The starting design was a nanobody (VHH) modelled against a bacterial RelE/ParE family toxin from a type II toxin-antitoxin system.

Target sequence: MPCLSRERLRILDRLNGANDIIDMNYPGSYLHKLTGNLKGQYSVRVSGNWRIFFKFIDGDAYVVNYDDYH

Starting nanobody: QVQLVESGGGLVQAGGSLRLSCAASGFTFRPPKMYWYRQAPGKEREWVAAINTRNGYTRYADSVKGRFTISRDNAKNTVYLQMNSLKPEDTAVYYCNVALFTDIFVREDYWGQGTQVTVSA

Backbone model:
């Protein structure tokens, strides 16, 4: 659906430019550090209930999931 | 069309210096991070240095810390690798690299053709 394009592009721009987790704590990100079996991962809000899950390895972000949390 | 073009390689005596350049063109937006890698004959390609073009943050492999400096000229869309105190072990083809998420699960790597650096004893 093309209505996600702008928000998706904004998030990709943030991920592409981030050096560590502080760079992902921007206004509206709702950054969360995950625990348990997802320890080492973080999430940020894309739009609505949709979140991108990611981690950092050696200063670069890696996407591990994209999911809708109602 | 995306291009990365490296230049500045050559033959130099141990203890000498070289400055490599990588000119980036054809990207929709200026790449936010740029990298140098190198590959010696018979060895795996290894990371050398990284720069964040937005805030100037740099990182280096332990083998080159204190000898190499990565920098950027935003007006020219170019990154540099200043290599000082060169050793024969630095002999390799040096590659410029950009890696970007172009979609959520799509990460694209862009590579230049490389520039040869040869350090003689």
């Amino acid at each position: 659906m093309p209505c996600l394009s702008r928000e998706r592009l904004r998030i990709l721009d943030r991920l592409n430019g981030a050096n560590d987790i502080i760079d992902m704590n921007y206004p509206g990100s709702y950054l969360h550090k995950l625990t348990g079996n997802l320890k080492g991962q973080y999430s940020v809000r894309v739009s609505g209930n949709w979140r991108i899950f990611f981690k950092f390895i050696d200063g670069d972000a890696y996407v591990v999931n994209y999911d809708d949390y109602h | 069309q995306v291009q990365l073009v490296e230049s500045g390689g050559g033959l130099v005596q141990a203890g000498g210096s070289l400055r490599l350049s990588c000119a980036a063109s054809g990207f929709t937006f200026r790449p936010p991070k740029m990298y140098w890698y190198r590959q010696a004959p018979g060895k795996e390609r290894e990371w050398v240095a990284a720069i964040n073009t937005r805030n100037g943050y740099t990182r280096y492999a332990d083998s080159v810390k204190g000898r190499f400096t990565i920098s950027r000229d935003n007006a020219k869309n170019t990154v540099y690798l200043q290599m000082n105190s060169l050793k024969p072990e630095d002999t390799a083809v040096y590659y410029c690299n950009v890696a970007l998420f172009t979609d959520i699960f799509v990460r694209e790597d862009y590579w230049g053709q490389g520039t040869q650096v040869t350090v003689s004893a």

The binder's CDR3 lay along the target strand from A61 to Y66 and reached R8 and N16 on a nearby helix. CDR1 and CDR2 covered a more polar patch, including target D13, N19 and D60. Numbering ran sequentially along each chain, without an antibody scheme, and all mutations were in the binder. Every structure and binding effect was computed, and none was measured.

The first variant combined Y35F, R54K and R59F. Binder Y35 had hydrogen-bonded to target D60, while R54 and R59 had formed salt bridges with target D13 and D60. Predicted affinity decreased from the starting design, which remained the baseline. No reliable pose emerged, but phenylalanines could not have supplied either polar bond to D60, a plausible cost.

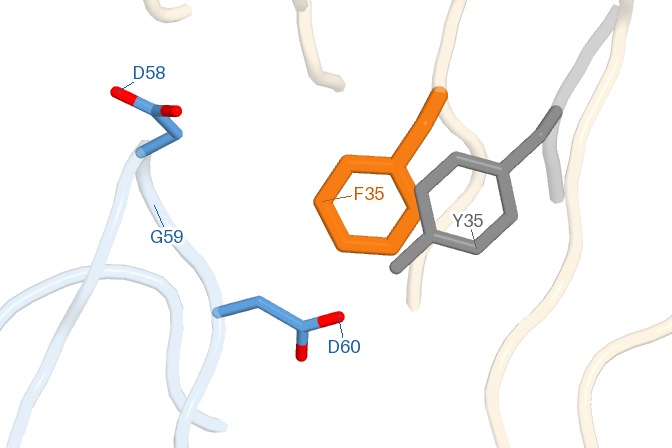
Y35F near target D58, G59 and D60, with the old side chain gray, the new one orange and target residues blue. The close-ups each come from a single predicted structure, whose polar contacts are dashed; the description keeps to bonds found in a majority of the models.

Y35H and R59E came next, replacing two binder side chains that had bonded to target D60. The pair was expected to hurt binding. The binder's placement was uncertain, though glutamate may have been repelled by the acidic target residues D58 and D60.

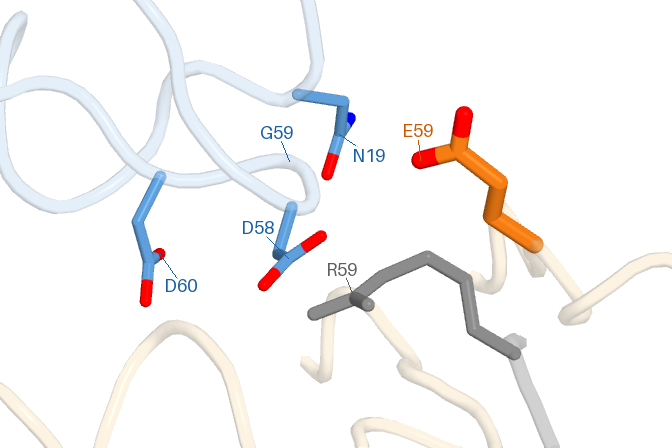
R59E beside target N19, D58, G59 and D60.

R54Y and R59I exchanged the arginines that had paired with target D13 and D60. This was computed to be unfavorable. Without a dependable model of the complex, the loss of both positive charges was only a likely explanation.

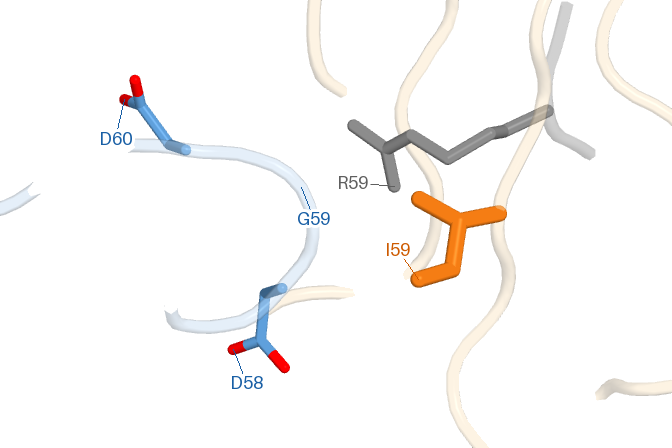
R59I with target D58, G59 and D60.

R54H altered the partner of target D13, and L100D replaced a CDR3 leucine that had rested against target N16. Predicted affinity decreased sharply. The new contacts could not be trusted, but the variant probably gave up both a salt bridge and some nonpolar packing.

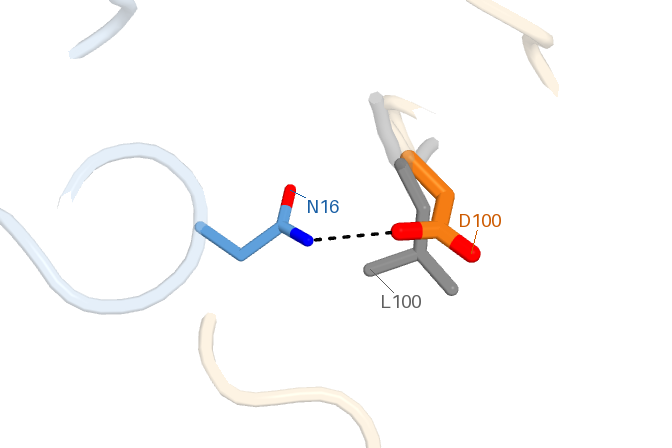
L100D next to target N16.

R54M was tried with D103Y and I104T. Binder R54 and D103 had paired with target D13 and R8, and binder I104 had nestled among target R8, I52 and Y66. The set was predicted to weaken binding. It gave no clear pose; removing two charge pairs and shrinking a hydrophobic side chain could each have contributed.

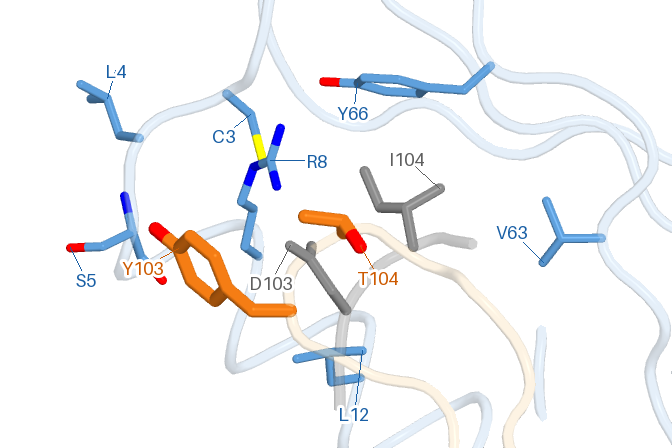
D103Y and I104T among target residues including R8, L12, V63 and Y66.

A99P, F101I and R107K all fell in CDR3. Binder A99 had made no steady contact, F101 had touched target N16 and A61 through V63, and R107 had met target Y62 and the A61 backbone. Predicted affinity increased greatly, and this variant became the baseline.

Binder P99 now lay against target D60. I101 kept the backbone hydrogen bond to target N16 and reached target L12 and L15, while K107 retained the arginine's contacts and added a salt bridge to target D60. Binder Y35 lost its hold on that aspartate. The branched isoleucine may have fitted between helix and strand better than a flat ring, although no single mutation could be credited.

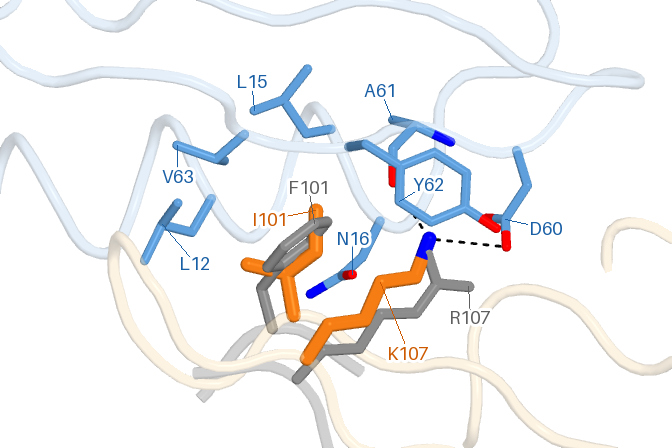
F101I and R107K with target L12, L15, N16 and D60 through V63.

P32L, R54N and Y57T changed residues that had contacted target N16, D13 and N19, respectively. Against the new baseline, they were expected to hurt. Binder L32 touched target N16 and G17, but N54 found no steady partner and T57 only grazed target N19. The added packing apparently did not repay the lost salt bridge and aromatic contact.

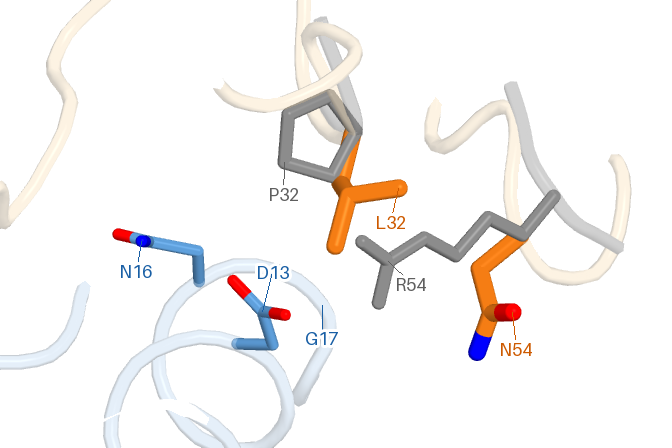
P32L and R54N near target D13, N16 and G17.

Another variant carried Y57H, I101V and F105H. Binder Y57 had leaned on target N19, I101 had spanned helix and strand, and F105 had covered target V64 and N65. The combination was computed to be strongly unfavorable. Although H105 made hydrogen bonds along the target strand, V101 no longer reached target L12 or L15, and H57 scarcely met target N19. New polar bonds seemed a poor substitute for close packing.

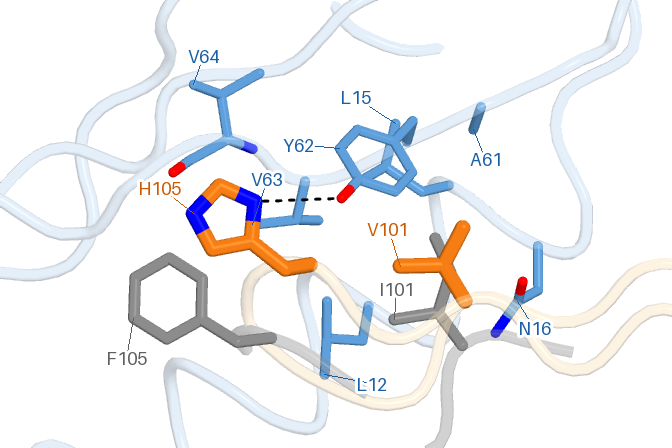
I101V and F105H with target L12, L15, N16 and A61 through V64.

Y57S replaced the ring lying against target N19, and E108V changed a CDR3 residue with no steady target contact. Together they were predicted to weaken binding substantially. Binder S57 hydrogen-bonded to target N19, V108 remained unengaged, and binder P99, I101 and I104 each lost some packing. Losing the ring may have mattered, as may an indirect effect of V108 on the loop.

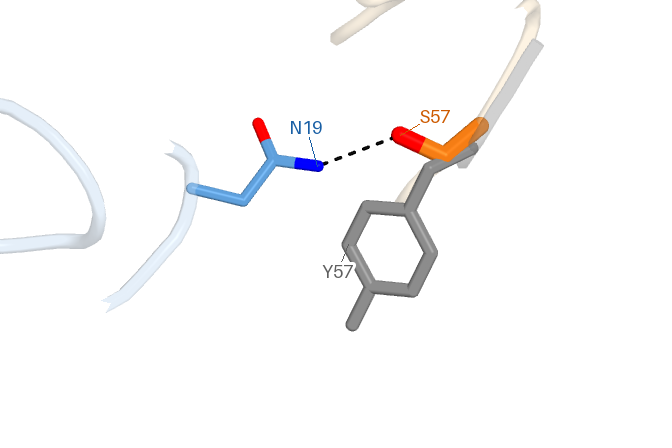
Y57S beside target N19.

P32I and I104L were paired next. The proline had touched target N16, and the isoleucine had sat among target R8, I52, V63 and Y66. A large decrease in predicted affinity followed. Binder I32 met target N16 and G17, but L104 held no steady contact, and binder K107 lost its salt bridge. Since leucine and isoleucine are isomers, shape probably mattered at position 104.

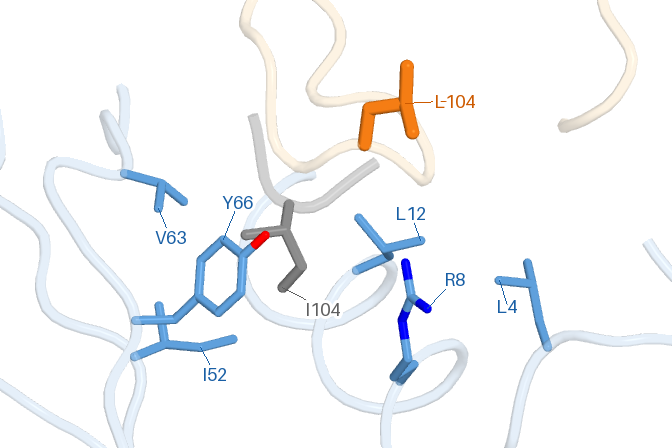
I104L among target L4, R8, L12, I52, V63 and Y66.

P32G and N55D changed the CDR1 proline on target N16 and a CDR2 asparagine that had only brushed target N19. The pair was expected to help, and both mutations joined the baseline.

Binder D55 hydrogen-bonded to target N19. G32 made little contact itself, but its neighbors shifted: binder R30 paired with target D13, and binder K33 traded target G59 and D60 for the backbone of target L15 and N16. Glycine's flexibility may have let CDR1 settle against the end of the helix, though its effect could not be separated from that of D55.

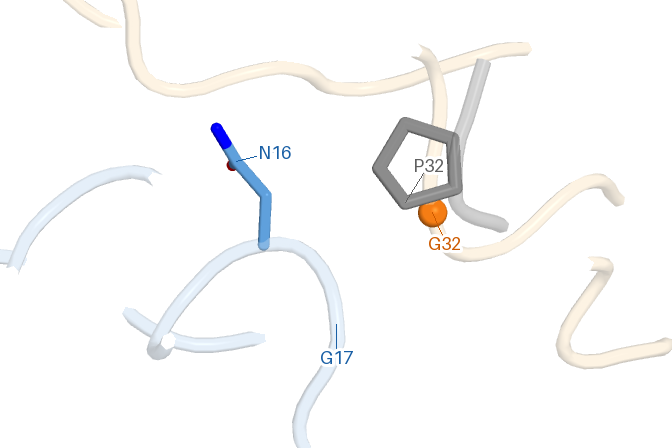
P32G next to target N16 and G17.

G32R, Y57R and I101E were made on this baseline. Binder G32 had skimmed target N16 and G17, Y57 had rested on target N19, and I101 had fitted among target L12, L15, A61 and V63. They were computed to be highly unfavorable. No trustworthy pose was found, but burying glutamate in that nonpolar patch would likely have been costly.

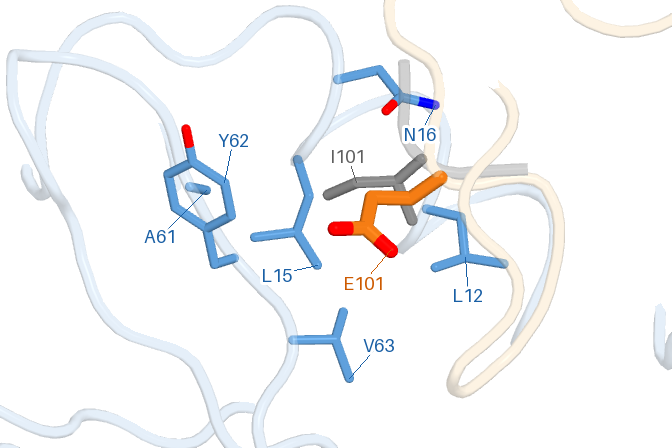
I101E with target L12, L15, N16 and A61 through V63.

L100E and I101Y replaced the leucine on target N16 and the isoleucine in the same nonpolar patch. Predicted affinity decreased steeply. Binder E100 hardly reached target N16. Y101 hydrogen-bonded to the target V63 backbone but lost target L15 and A61, and binder D103 parted from target R8. The tyrosine was perhaps too bulky to sit as isoleucine had.

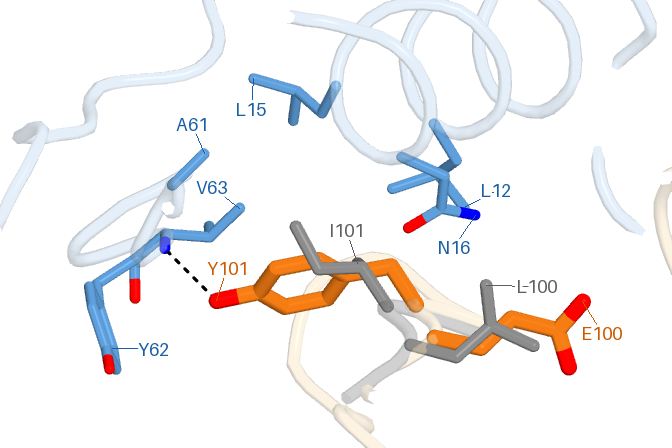
I101Y and L100E near target L12, L15, N16 and A61 through V63.

R30E, D55G and D103E spanned all three CDRs. The old residues had formed a salt bridge to target D13, a hydrogen bond to target N19 and a salt bridge to target R8, respectively. The variant was expected to hurt considerably. Its pose was unresolved. Charge reversal near D13 was a reasonable suspect, but the other two mutations could also have contributed.

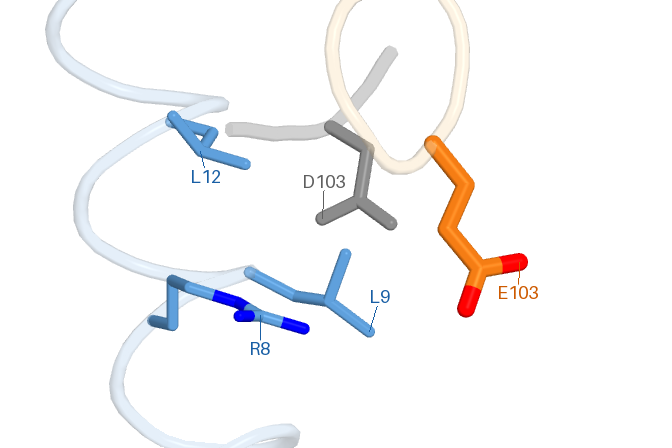
D103E beside target R8, L9 and L12.

R54E, I104W and K107V followed. Binder R54 had engaged target D13 and G17, I104 the patch around target I52, and K107 target A61 and Y62. These mutations were predicted to weaken binding greatly. W104 spread onto target I11, L12 and V46, but E54 put a negative charge close to target D13, V107 had no steady partner, and binder R30 lost its salt bridge. Repulsion and lost bonds probably outweighed any benefit from tryptophan.

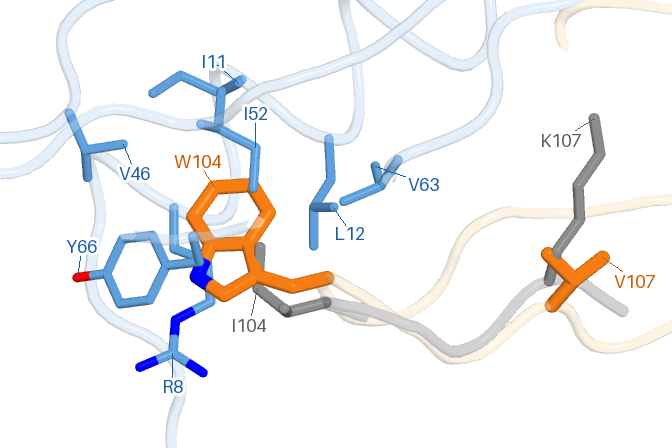
I104W and K107V with target residues including R8, I11, L12, V46, I52 and Y66.

R54W, D103N and F105E replaced the salt-bridge partners of target D13 and R8 and the ring over target V64 and N65. The computed effect was very unfavorable. Binder W54 kept only target G17, N103 grazed target L12, and E105 made no lasting contact. Binder R30 also let go of target D13, so the loss of charge pairing along the helix was a likely cause.

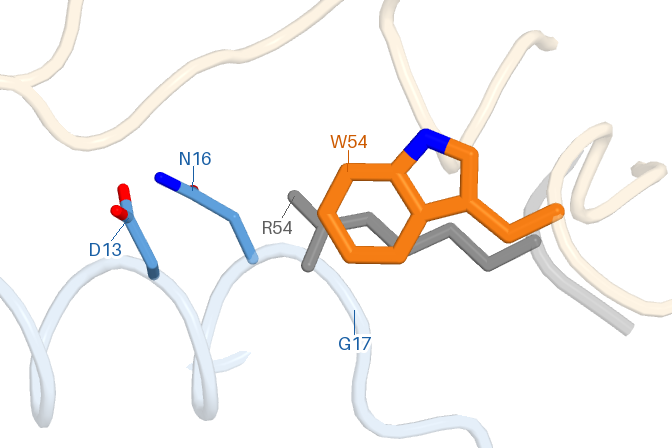
R54W near target D13, N16 and G17.

F29R, D55N and I101Y changed a CDR1 ring on target L9, a hydrogen-bond partner of target N19 and the isoleucine between helix and strand. Predicted affinity decreased markedly. Binder R29 and N55 made only glancing contacts, and R30 lost its salt bridge. Y101 again bonded to the target V63 backbone, this time losing target L12, L15 and A61, which also suggested a poor fit for a ring.

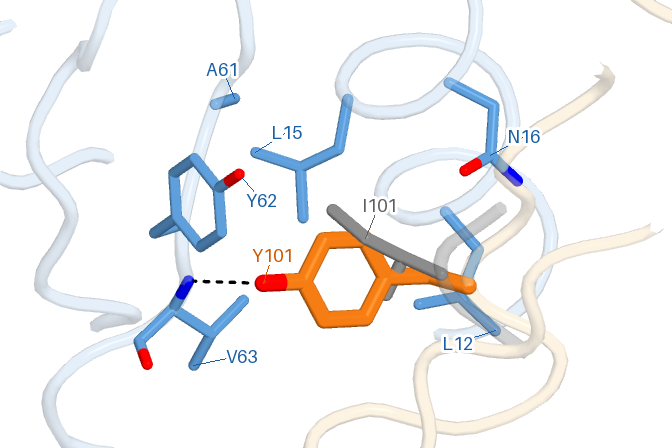
I101Y among target L12, L15, N16 and A61 through V63.

The best design overall carried A99P, F101I and R107K together with P32G and N55D. Its interface was modelled with confidence, and its predicted affinity was far above that of the start.

Final nanobody: QVQLVESGGGLVQAGGSLRLSCAASGFTFRPGKMYWYRQAPGKEREWVAAINTRDGYTRYADSVKGRFTISRDNAKNTVYLQMNSLKPEDTAVYYCNVPLITDIFVKEDYWGQGTQVTVSA

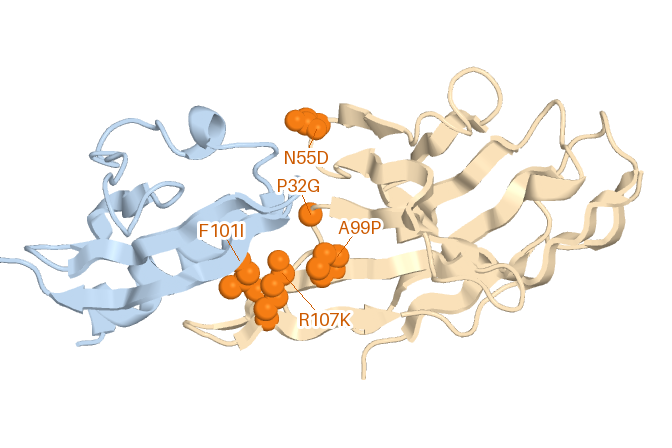
The final complex, with the target pale blue, the binder pale orange and side chains that differ from the start as orange spheres.

Because mutations always came in groups, the preferences at single positions remained inferences. The predictions favored a hydrophobic CDR3 between the target's helix and strand: isoleucine at binder 101 against target L12, L15, A61 and V63, and isoleucine at 104 against target I52 and Y66, flanked by binder L100 and F105. Around this core they favored proline at 99, aspartate at 103 for target R8, and lysine at 107 for target A61 and Y62.

On the polar side, they favored arginines at binder 30 and 54 facing target D13, glycine at 32 with K33 bonding to the target backbone, and binder N52, D55 and Y57 around target N19. Binder R59 was best retained beside the target's D58 loop. The changes to avoid, by these predictions, were replacing binder R54 or Y57, placing acidic side chains near target D13 or D60, putting a smaller, charged or aromatic residue at binder 101, and giving up close packing for extra hydrogen bonds.